# Mutating a nanobody against a Microgenomates protein

The target was the large polyvalent protein-associated domain-containing protein from the Microgenomates group.

Target sequence: MAKGKRKSKFDKARDKAHRFYFNKWRGNEKTTPAFGQKIRVTRSGWNHLINPYHKRTKVEQARRFEVLPLARKLLEEAQTFQEHRKDNFGHYFAFVGYVGGRKIKVVVRSKTFHGQKFFFSVMIVL

Starting nanobody, numbered sequentially along its chain: DVQLVESGGGLVNPGGSLRLSCAASGRTFSTQDMGWFRQAPGKEREFVVAIGWDGRTLDAVSLEGRFTISRDNAKNTVYLQINSLRPEDTAVYYCASARGGDFFFASTVGYMDYWGQGTLVTVSS

Structure prediction before any mutation:
């Protein structure tokens, strides 16, 4: 079947975010000020971001996709996290900031407090 | 629609313990993520602890494990156990619920869809 059909706004946002995540960000992570290490971008983080249980509407999910490049920028520039959470599976560090005219929160996860950090998710705060 | 009513607040001595309850109305309690927040006078509402519909919890590390959430789906009730109370724990405590989403944002006020009216906890010397 030819790829001639018009994509929805959601599909366009998802596809753009997917290309950014896997082609521009993953494998090109920079050492971050908050942890003195690269925050790794992985398939597992993408699967979490797209999990249907983690979204309420297609509009809300599309907005999370749209701000994904801002999440990268926030993590590369922020001097420290603002929130530290934990559960039985690990540690969660939340970064909150204004980037690109949007207030966003980004969650970074690690198995242990000092261990390797991984991008986990992003949300617009408002 | 969900209505949330907190109870169990009051005056307690430092080092004491208190258990707050949040009674939920509505048929969807067992599918809701639940959280406790607090607001001291002149401060922003801050996250305390959350529990997912699946029983997974998310704790604020800065609160040093003194706050434990639990839920009883049979009673449509969420509990907050507060131990080793300190004067800085004085605040109005709010129960909140959300219809879903990424649970790891449950520490964010905007994640929550419904809020109770709050119950006052005062810790004195």
């Amino acid at each position: 079947m030819a790829k001639g059909k018009r994509k929805s706004k959601f599909d366009k946002a998802r596809d753009k975010a997917h290309r950014f995540y896997f082609n521009k960000w993953r494998g090109n992570e920079k050492t971050t000020p908050a942890f003195g290490q690269k925050i790794r971008v992985t398939r597992s983080g993408w699967n979490h971001l797209i999990n249907p249980y983690h979204k309420r509407t297609k509009v809300e999910q599309a907005r999370r996709f749209e701000v994904l490049p801002l999440a990268r920028k926030l993590l590369e520039e922020a001097q420290t996290f603002q929130e530290h959470r934990k559960d039985n599976f690990g540690h969660y560090f939340a970064f909150v900031g204004y980037v690109g005219g949007r207030k966003i929160k980004v969650v970074v996860r690690s198995k242990t407090f000092h261990g390797q950090k991984f991008f986990f998710s992003v949300m617009i705060v408002l | 629609d969900v209505q949330l009513v907190e109870s169990g607040g009051g005056l307690v001595n430092p080092g004491g313990s208190l258990r707050l309850s949040c009674a939920a109305s509505g048929r969807t309690f067992s599918t809701q993520d639940m959280g406790w927040f607090r607001q001291a006078p002149g401060k922003e509402r801050e996250f305390v602890v959350a529990i997912g519909w699946d029983g997974r919890t998310l704790d604020a590390v800065s609160l040093e494990g003194r706050f434990t959430i639990s839920r009883d789906n049979a009673k449509n009730t969420v509990y907050l156990q507060i131990n080793s109370l300190r004067p800085e724990d004085t605040a109005v405590y709010y129960c909140a619920s959300a219809r879903g989403g990424d649970f790891f944002f449950a520490s964010t006020v905007g994640y929550m869809d419904y809020w109770g009216q709050g119950t006052l906890v005062t810790v004195s010397s």

The structures and outcomes here came from computer prediction, and real binding may differ.

## Trial 1: aspartate 59 to tryptophan, glycine 100 to tryptophan, aspartate 102 to glutamate

In the predictions, these mutations appeared highly beneficial to binding. In the binder's CDR2 loop, Trp59 kept the backbone hydrogen bond to target Lys86 and added packing against Lys86 and Asp87. In CDR3, Trp100 reached target Tyr53 and Lys55, where glycine had made no lasting contact.

Glu102 lost a hydrogen bond to target His48 but formed salt bridges with both Arg56 and Arg64, whereas aspartate had reached only Arg64. Broader aromatic surfaces and a longer acid may each have helped. This design became the current lead.

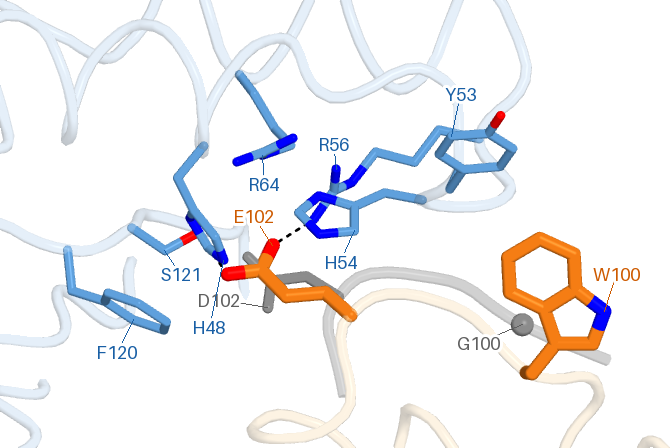
Aspartate 102 to glutamate and glycine 100 to tryptophan, with old side chains gray, new ones orange, and target residues, including Tyr53, Arg56 and Arg64, blue. Each close-up shows one of several predicted models, with close polar atoms joined by dashes; the text goes by what most predictions agree on, which may be fewer bonds.

## Trial 2: leucine 58 to arginine, glycine 101 to alanine, glutamate 102 to arginine

Against the target, this variant was predicted to perform far worse than the current lead. No reliable pose emerged. Leu58 had touched target Arg85 and Glu102 had paired with two target arginines, so charge repulsion was a plausible cause.

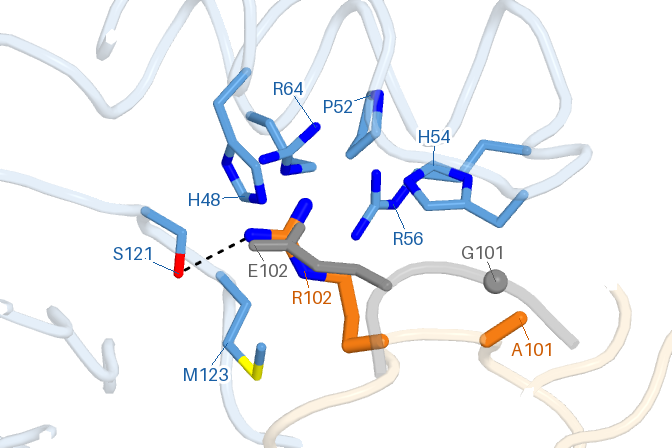
Glutamate 102 to arginine and glycine 101 to alanine, with target Arg56 and Arg64.

## Trial 3: tryptophan 59 to aspartate, arginine 99 to proline, glutamate 102 to aspartate

Computationally, this binder bound much less favorably than the current lead, and its placement was uncertain. It reversed two earlier mutations, while proline may have constrained CDR3.

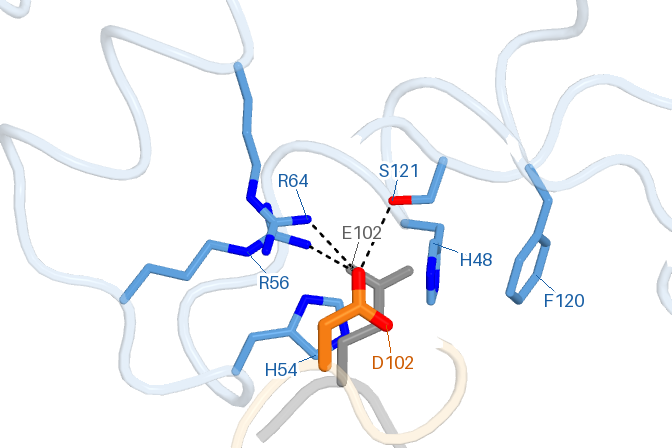
Glutamate 102 to aspartate, with target His48, Arg56 and Arg64.

## Trial 4: tryptophan 59 to aspartate, phenylalanine 104 to leucine

This pair probably impaired binding severely, as modelled, and gave no dependable pose. Phe104 had rested against target Arg85, Tyr92, Ala94 and Val107, so removing both aromatic side chains may have cost packing in two loops.

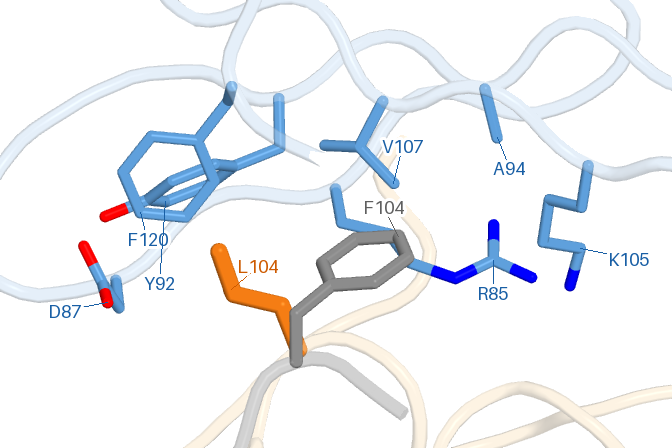
Phenylalanine 104 to leucine, with target Arg85, Tyr92 and Val107.

## Trial 5: glutamate 102 to aspartate, threonine 108 to glutamate

These mutations appeared strongly detrimental to predicted binding. The shorter Asp102 lost the salt bridges to target Arg56 and Arg64. Glu108 replaced a hydrogen bond to target Lys105 with a salt bridge, but sat near target Glu83, whose negative charge may have offset that gain.

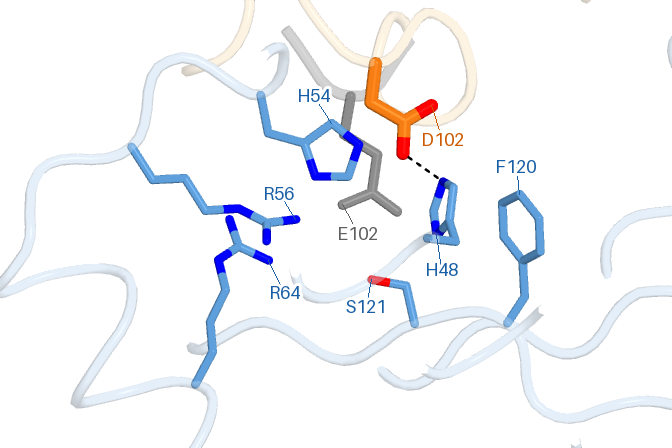
Glutamate 102 to aspartate, with target His48, His54 and Arg64.

## Trial 6: arginine 99 to lysine, glutamate 102 to arginine, phenylalanine 105 to asparagine

Against the target, the modelled variant performed worse than the current lead. The pose shifted, and Arg102 paired with target Glu60 in place of the arginines. Phe105 had covered target Lys105, Val107, Ser121 and Met123, but the smaller, polar asparagine kept only Met123. Binder position 99 remained peripheral.

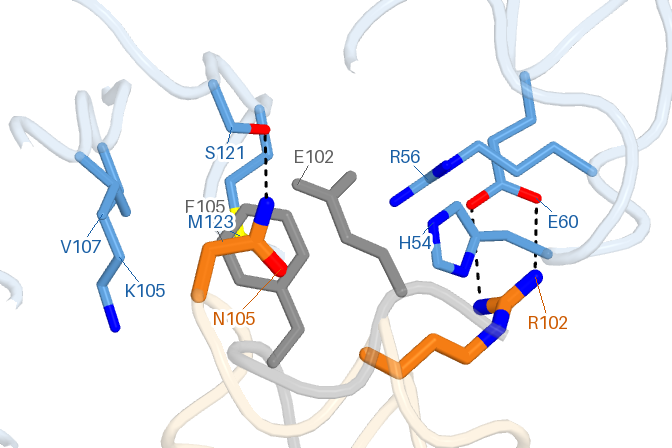
Phenylalanine 105 to asparagine and glutamate 102 to arginine, with target Glu60 and Met123.

## Trial 7: threonine 57 to histidine, tryptophan 59 to histidine

Computationally, the binder carrying both histidines bound far less favorably than the current lead. His57, like threonine, only grazed the target. His59 added a hydrogen bond to target Lys86 but lost the packing against Asp87. Such modest changes did not fully explain the drop.

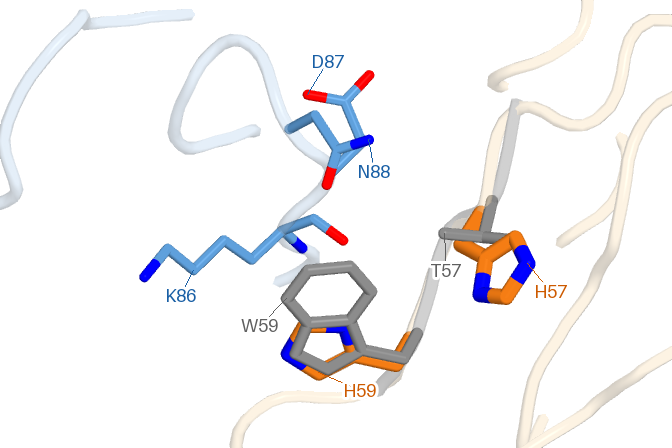
Tryptophan 59 and threonine 57 to histidine, with target Lys86, Asp87 and Asn88.

## Trial 8: threonine 57 to aspartate, arginine 99 to tryptophan

By prediction, these mutations probably weakened binding greatly. No trustworthy pose was found, and since both original residues had only brushed the target, the contacts offered no clear explanation.

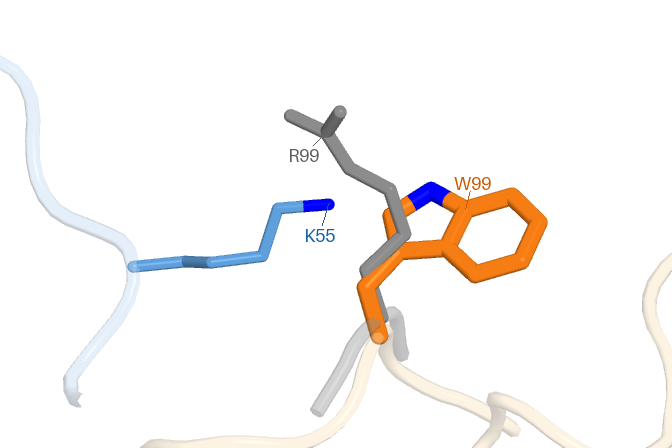
Arginine 99 to tryptophan, overlaid on the earlier pose, with target Lys55.

## Trial 9: glycine 101 to threonine, phenylalanine 104 to leucine

This pair appeared very harmful to computed binding. Thr101 made little contact. Leu104 kept target Tyr92 and picked up Phe120, but lost Arg85, Ala94 and Val107. Leucine may have covered that strand surface poorly, or the loop may have needed glycine's flexibility.

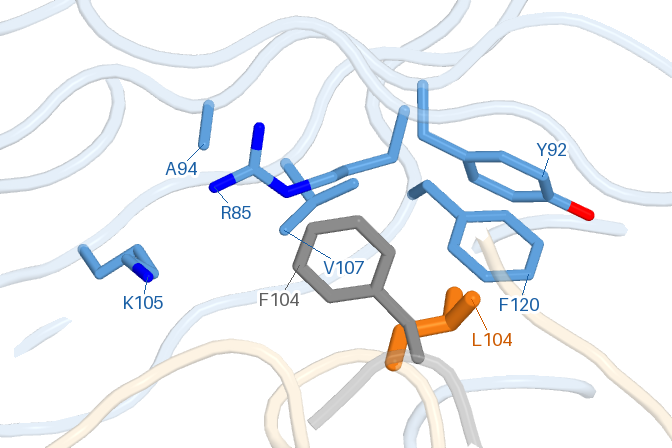
Phenylalanine 104 to leucine, with target Tyr92, Val107 and Phe120.

## Trial 10: tryptophan 100 to asparagine, glutamate 102 to arginine, phenylalanine 104 to tyrosine

Against the target, this variant was expected to perform worse than the current lead. Asn100 lost the packing against target Tyr53 and Lys55, and Arg102 put a positive charge beside target Arg64, presumably turning attraction into repulsion. Tyr104 touched target Tyr92 and Phe120, but its own effect could not be separated.

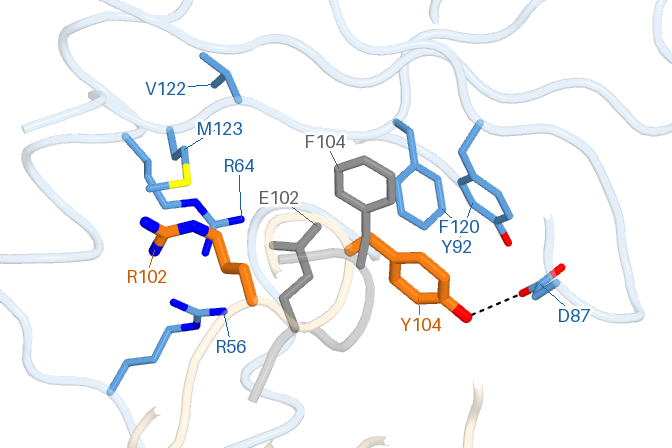
Glutamate 102 to arginine and phenylalanine 104 to tyrosine, with target Arg64 and Tyr92.

## Trial 11: phenylalanine 104 to proline, threonine 108 to tyrosine

Computationally, this binder compared very unfavorably with the current lead and could not be placed reliably. Proline removed an aromatic ring, while bulky tyrosine may have disrupted the hydrogen bond to target Lys105.

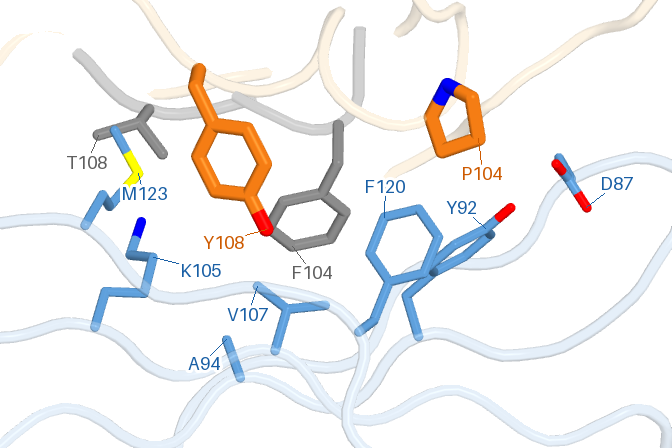
Phenylalanine 104 to proline and threonine 108 to tyrosine, with target Tyr92 and Lys105.

## Trial 12: tryptophan 59 to aspartate, glycine 101 to tyrosine, glutamate 102 to aspartate

As modelled, these mutations probably impaired binding substantially. Tyr101 gained packing against target Lys55, Arg56 and Glu60. That apparently did not compensate for Asp59 keeping only its backbone bond to target Lys86 and Asp102 losing the bridge to target Arg56.

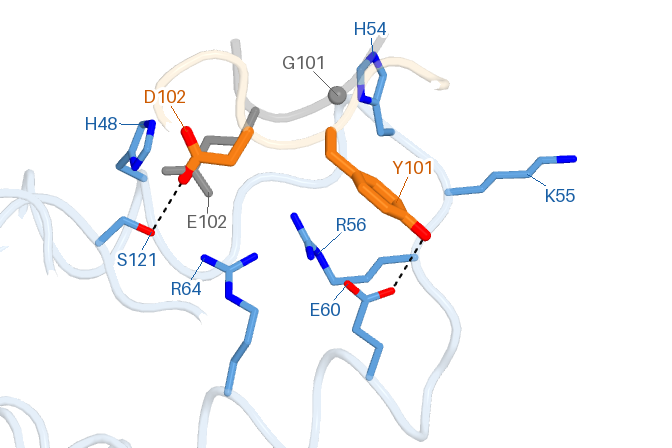
Glutamate 102 to aspartate and glycine 101 to tyrosine, with target Lys55, Arg56 and Arg64.

## Trial 13: glutamate 102 to aspartate, phenylalanine 104 to asparagine, serine 107 to glutamate

This combination appeared highly detrimental to predicted binding. Without a credible pose, the cause stayed uncertain, though shortening the acid and removing the ring may have loosened two CDR3 anchors together.

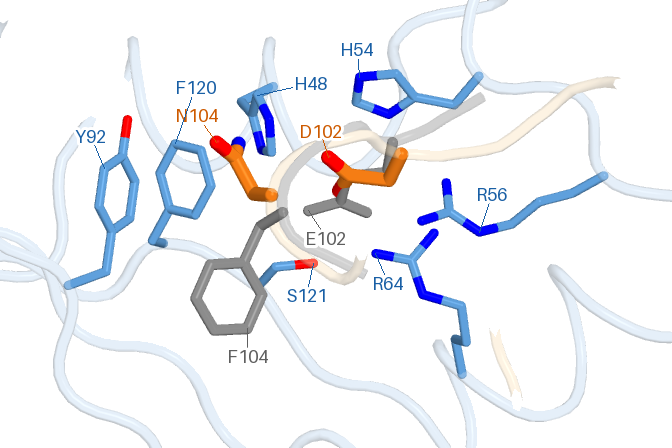
Glutamate 102 to aspartate and phenylalanine 104 to asparagine, overlaid on the earlier pose, with target Arg64 and Tyr92.

## Trial 14: tryptophan 59 to tyrosine, serine 107 to threonine, threonine 108 to proline

Against the target, this variant's computed performance fell below the current lead's. Tyr59 kept the backbone bond but lost the packing against target Lys86 and Asp87. Thr107 and Pro108 both reached target Met123, yet the pose moved and Glu102 lost its contacts with target His48, Arg64 and Ser121.

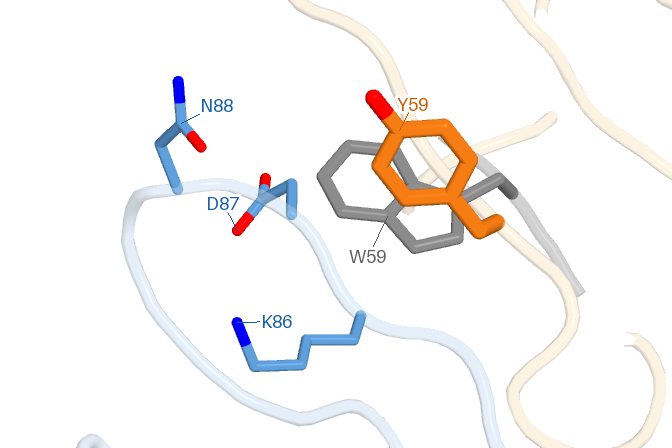
Tryptophan 59 to tyrosine, with target Lys86, Asp87 and Asn88.

## Trial 15: phenylalanine 104 to tyrosine, tyrosine 111 to tryptophan

Computationally, the binder carrying this pair bound more favorably than the current lead. Tyr104 preserved phenylalanine's packing and added a hydrogen bond to target Glu83, presumably through its hydroxyl.

Where Tyr111 had made no persistent contact, Trp111 lay against target Arg56, Glu60 and Met123 and made a backbone hydrogen bond with that arginine. Either mutation, or both, could have brought the gain. This design became the current lead.

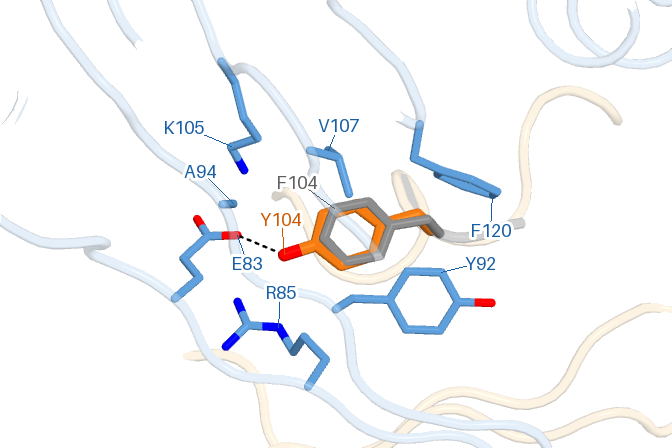
Phenylalanine 104 to tyrosine, with target Glu83, Arg85 and Tyr92.

## Trial 16: leucine 58 to aspartate, tyrosine 104 to lysine

These mutations probably damaged binding badly, according to the prediction, and left the pose unresolved. Both original residues had packed against target Arg85 and Tyr92, suggesting that this patch preferred uncharged bulk.

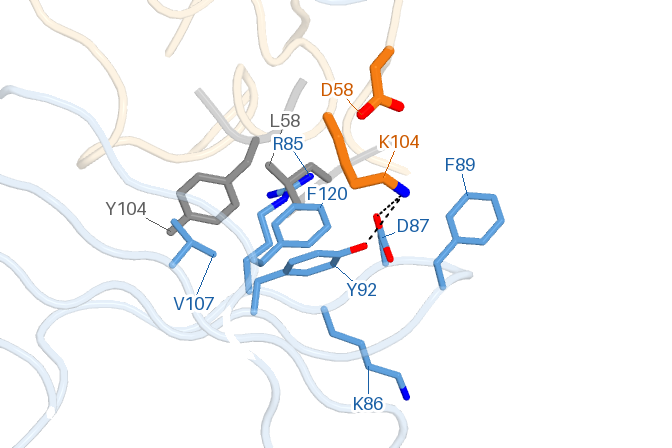
Tyrosine 104 to lysine and leucine 58 to aspartate, with target Arg85 and Tyr92.

## Trial 17: tryptophan 100 to tyrosine, serine 107 to tryptophan, aspartate 113 to tyrosine

This set appeared detrimental to modelled binding. In the current lead, target Arg56 had a backbone hydrogen bond with binder Trp100 and a salt bridge with binder Asp113. Neither tyrosine held a steady contact, and Trp107's new backbone hydrogen bond with target Arg85 apparently fell short of compensating.

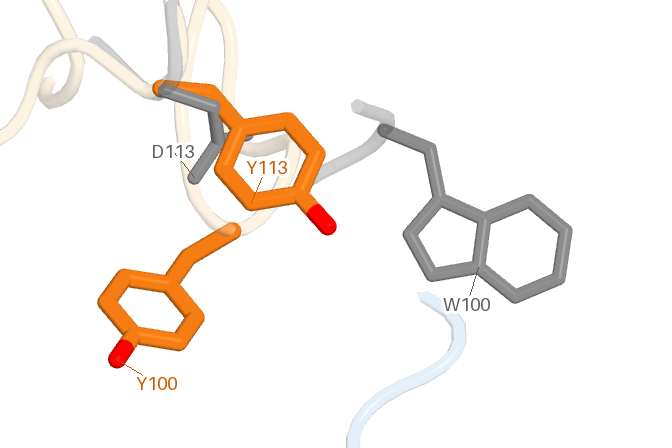
Tryptophan 100 and aspartate 113 to tyrosine, with the old binder overlaid on the new pose.

## Trial 18: glutamate 102 to aspartate, phenylalanine 105 to methionine

Against the target, this variant was predicted to fare worse than the current lead. Asp102 bridged to target Arg56 instead of Arg64 and lost His48 and Ser121. Met105 kept target Met123 but lost Lys105 and Val107, perhaps because it lacked a broad ring.

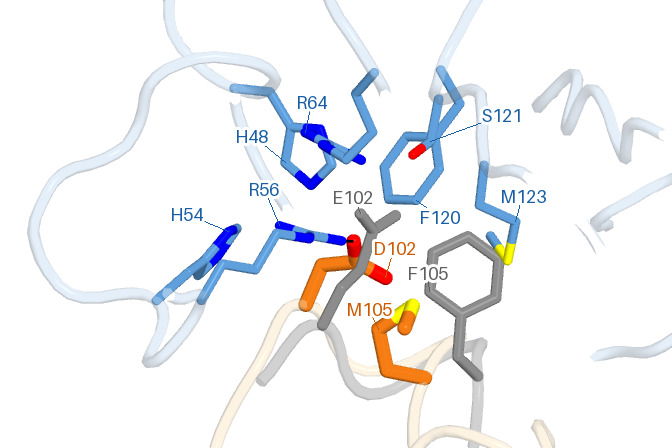
Glutamate 102 to aspartate and phenylalanine 105 to methionine, with target Arg56, Arg64 and Met123.

## What the predictions favored

The best design came from trial 15 and carried Trp59, Trp100, Glu102, Tyr104 and Trp111. It was predicted to bind far better than the start, with a confidently modelled interface.

Final sequence: DVQLVESGGGLVNPGGSLRLSCAASGRTFSTQDMGWFRQAPGKEREFVVAIGWDGRTLWAVSLEGRFTISRDNAKNTVYLQINSLRPEDTAVYYCASARWGEFYFASTVGWMDYWGQGTLVTVSS

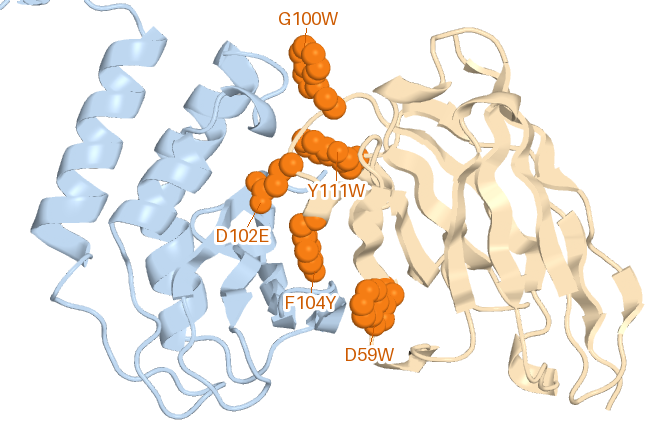
The final complex, with the target pale blue, the binder pale orange and the mutated side chains as orange spheres.

Because mutations always came in groups, preferences at single positions remained inferences. Along target residues 84 to 87, the predictions favored backbone pairing by binder Trp59 and Val61, with packing from both and from Phe47 and Leu58. On the target's strands they favored aromatic rings, with binder Tyr104 reaching target Glu83 and Tyr92, and binder Phe105 covering target Val107 and Met123.

The target's arginines suited acids, with binder Glu102 at target Arg64 and binder Asp113 at target Arg56, which the binder's Trp100 and Trp111 also engaged. The small, polar Thr108 supplied a hydrogen bond to target Lys105.

The predictions disfavored binders that shortened the acid or reversed the charge at 102, shrank the tryptophans at 59 or 100, removed the aromatic rings at 104 or 105, or put a charge at 58 or an acid at 108.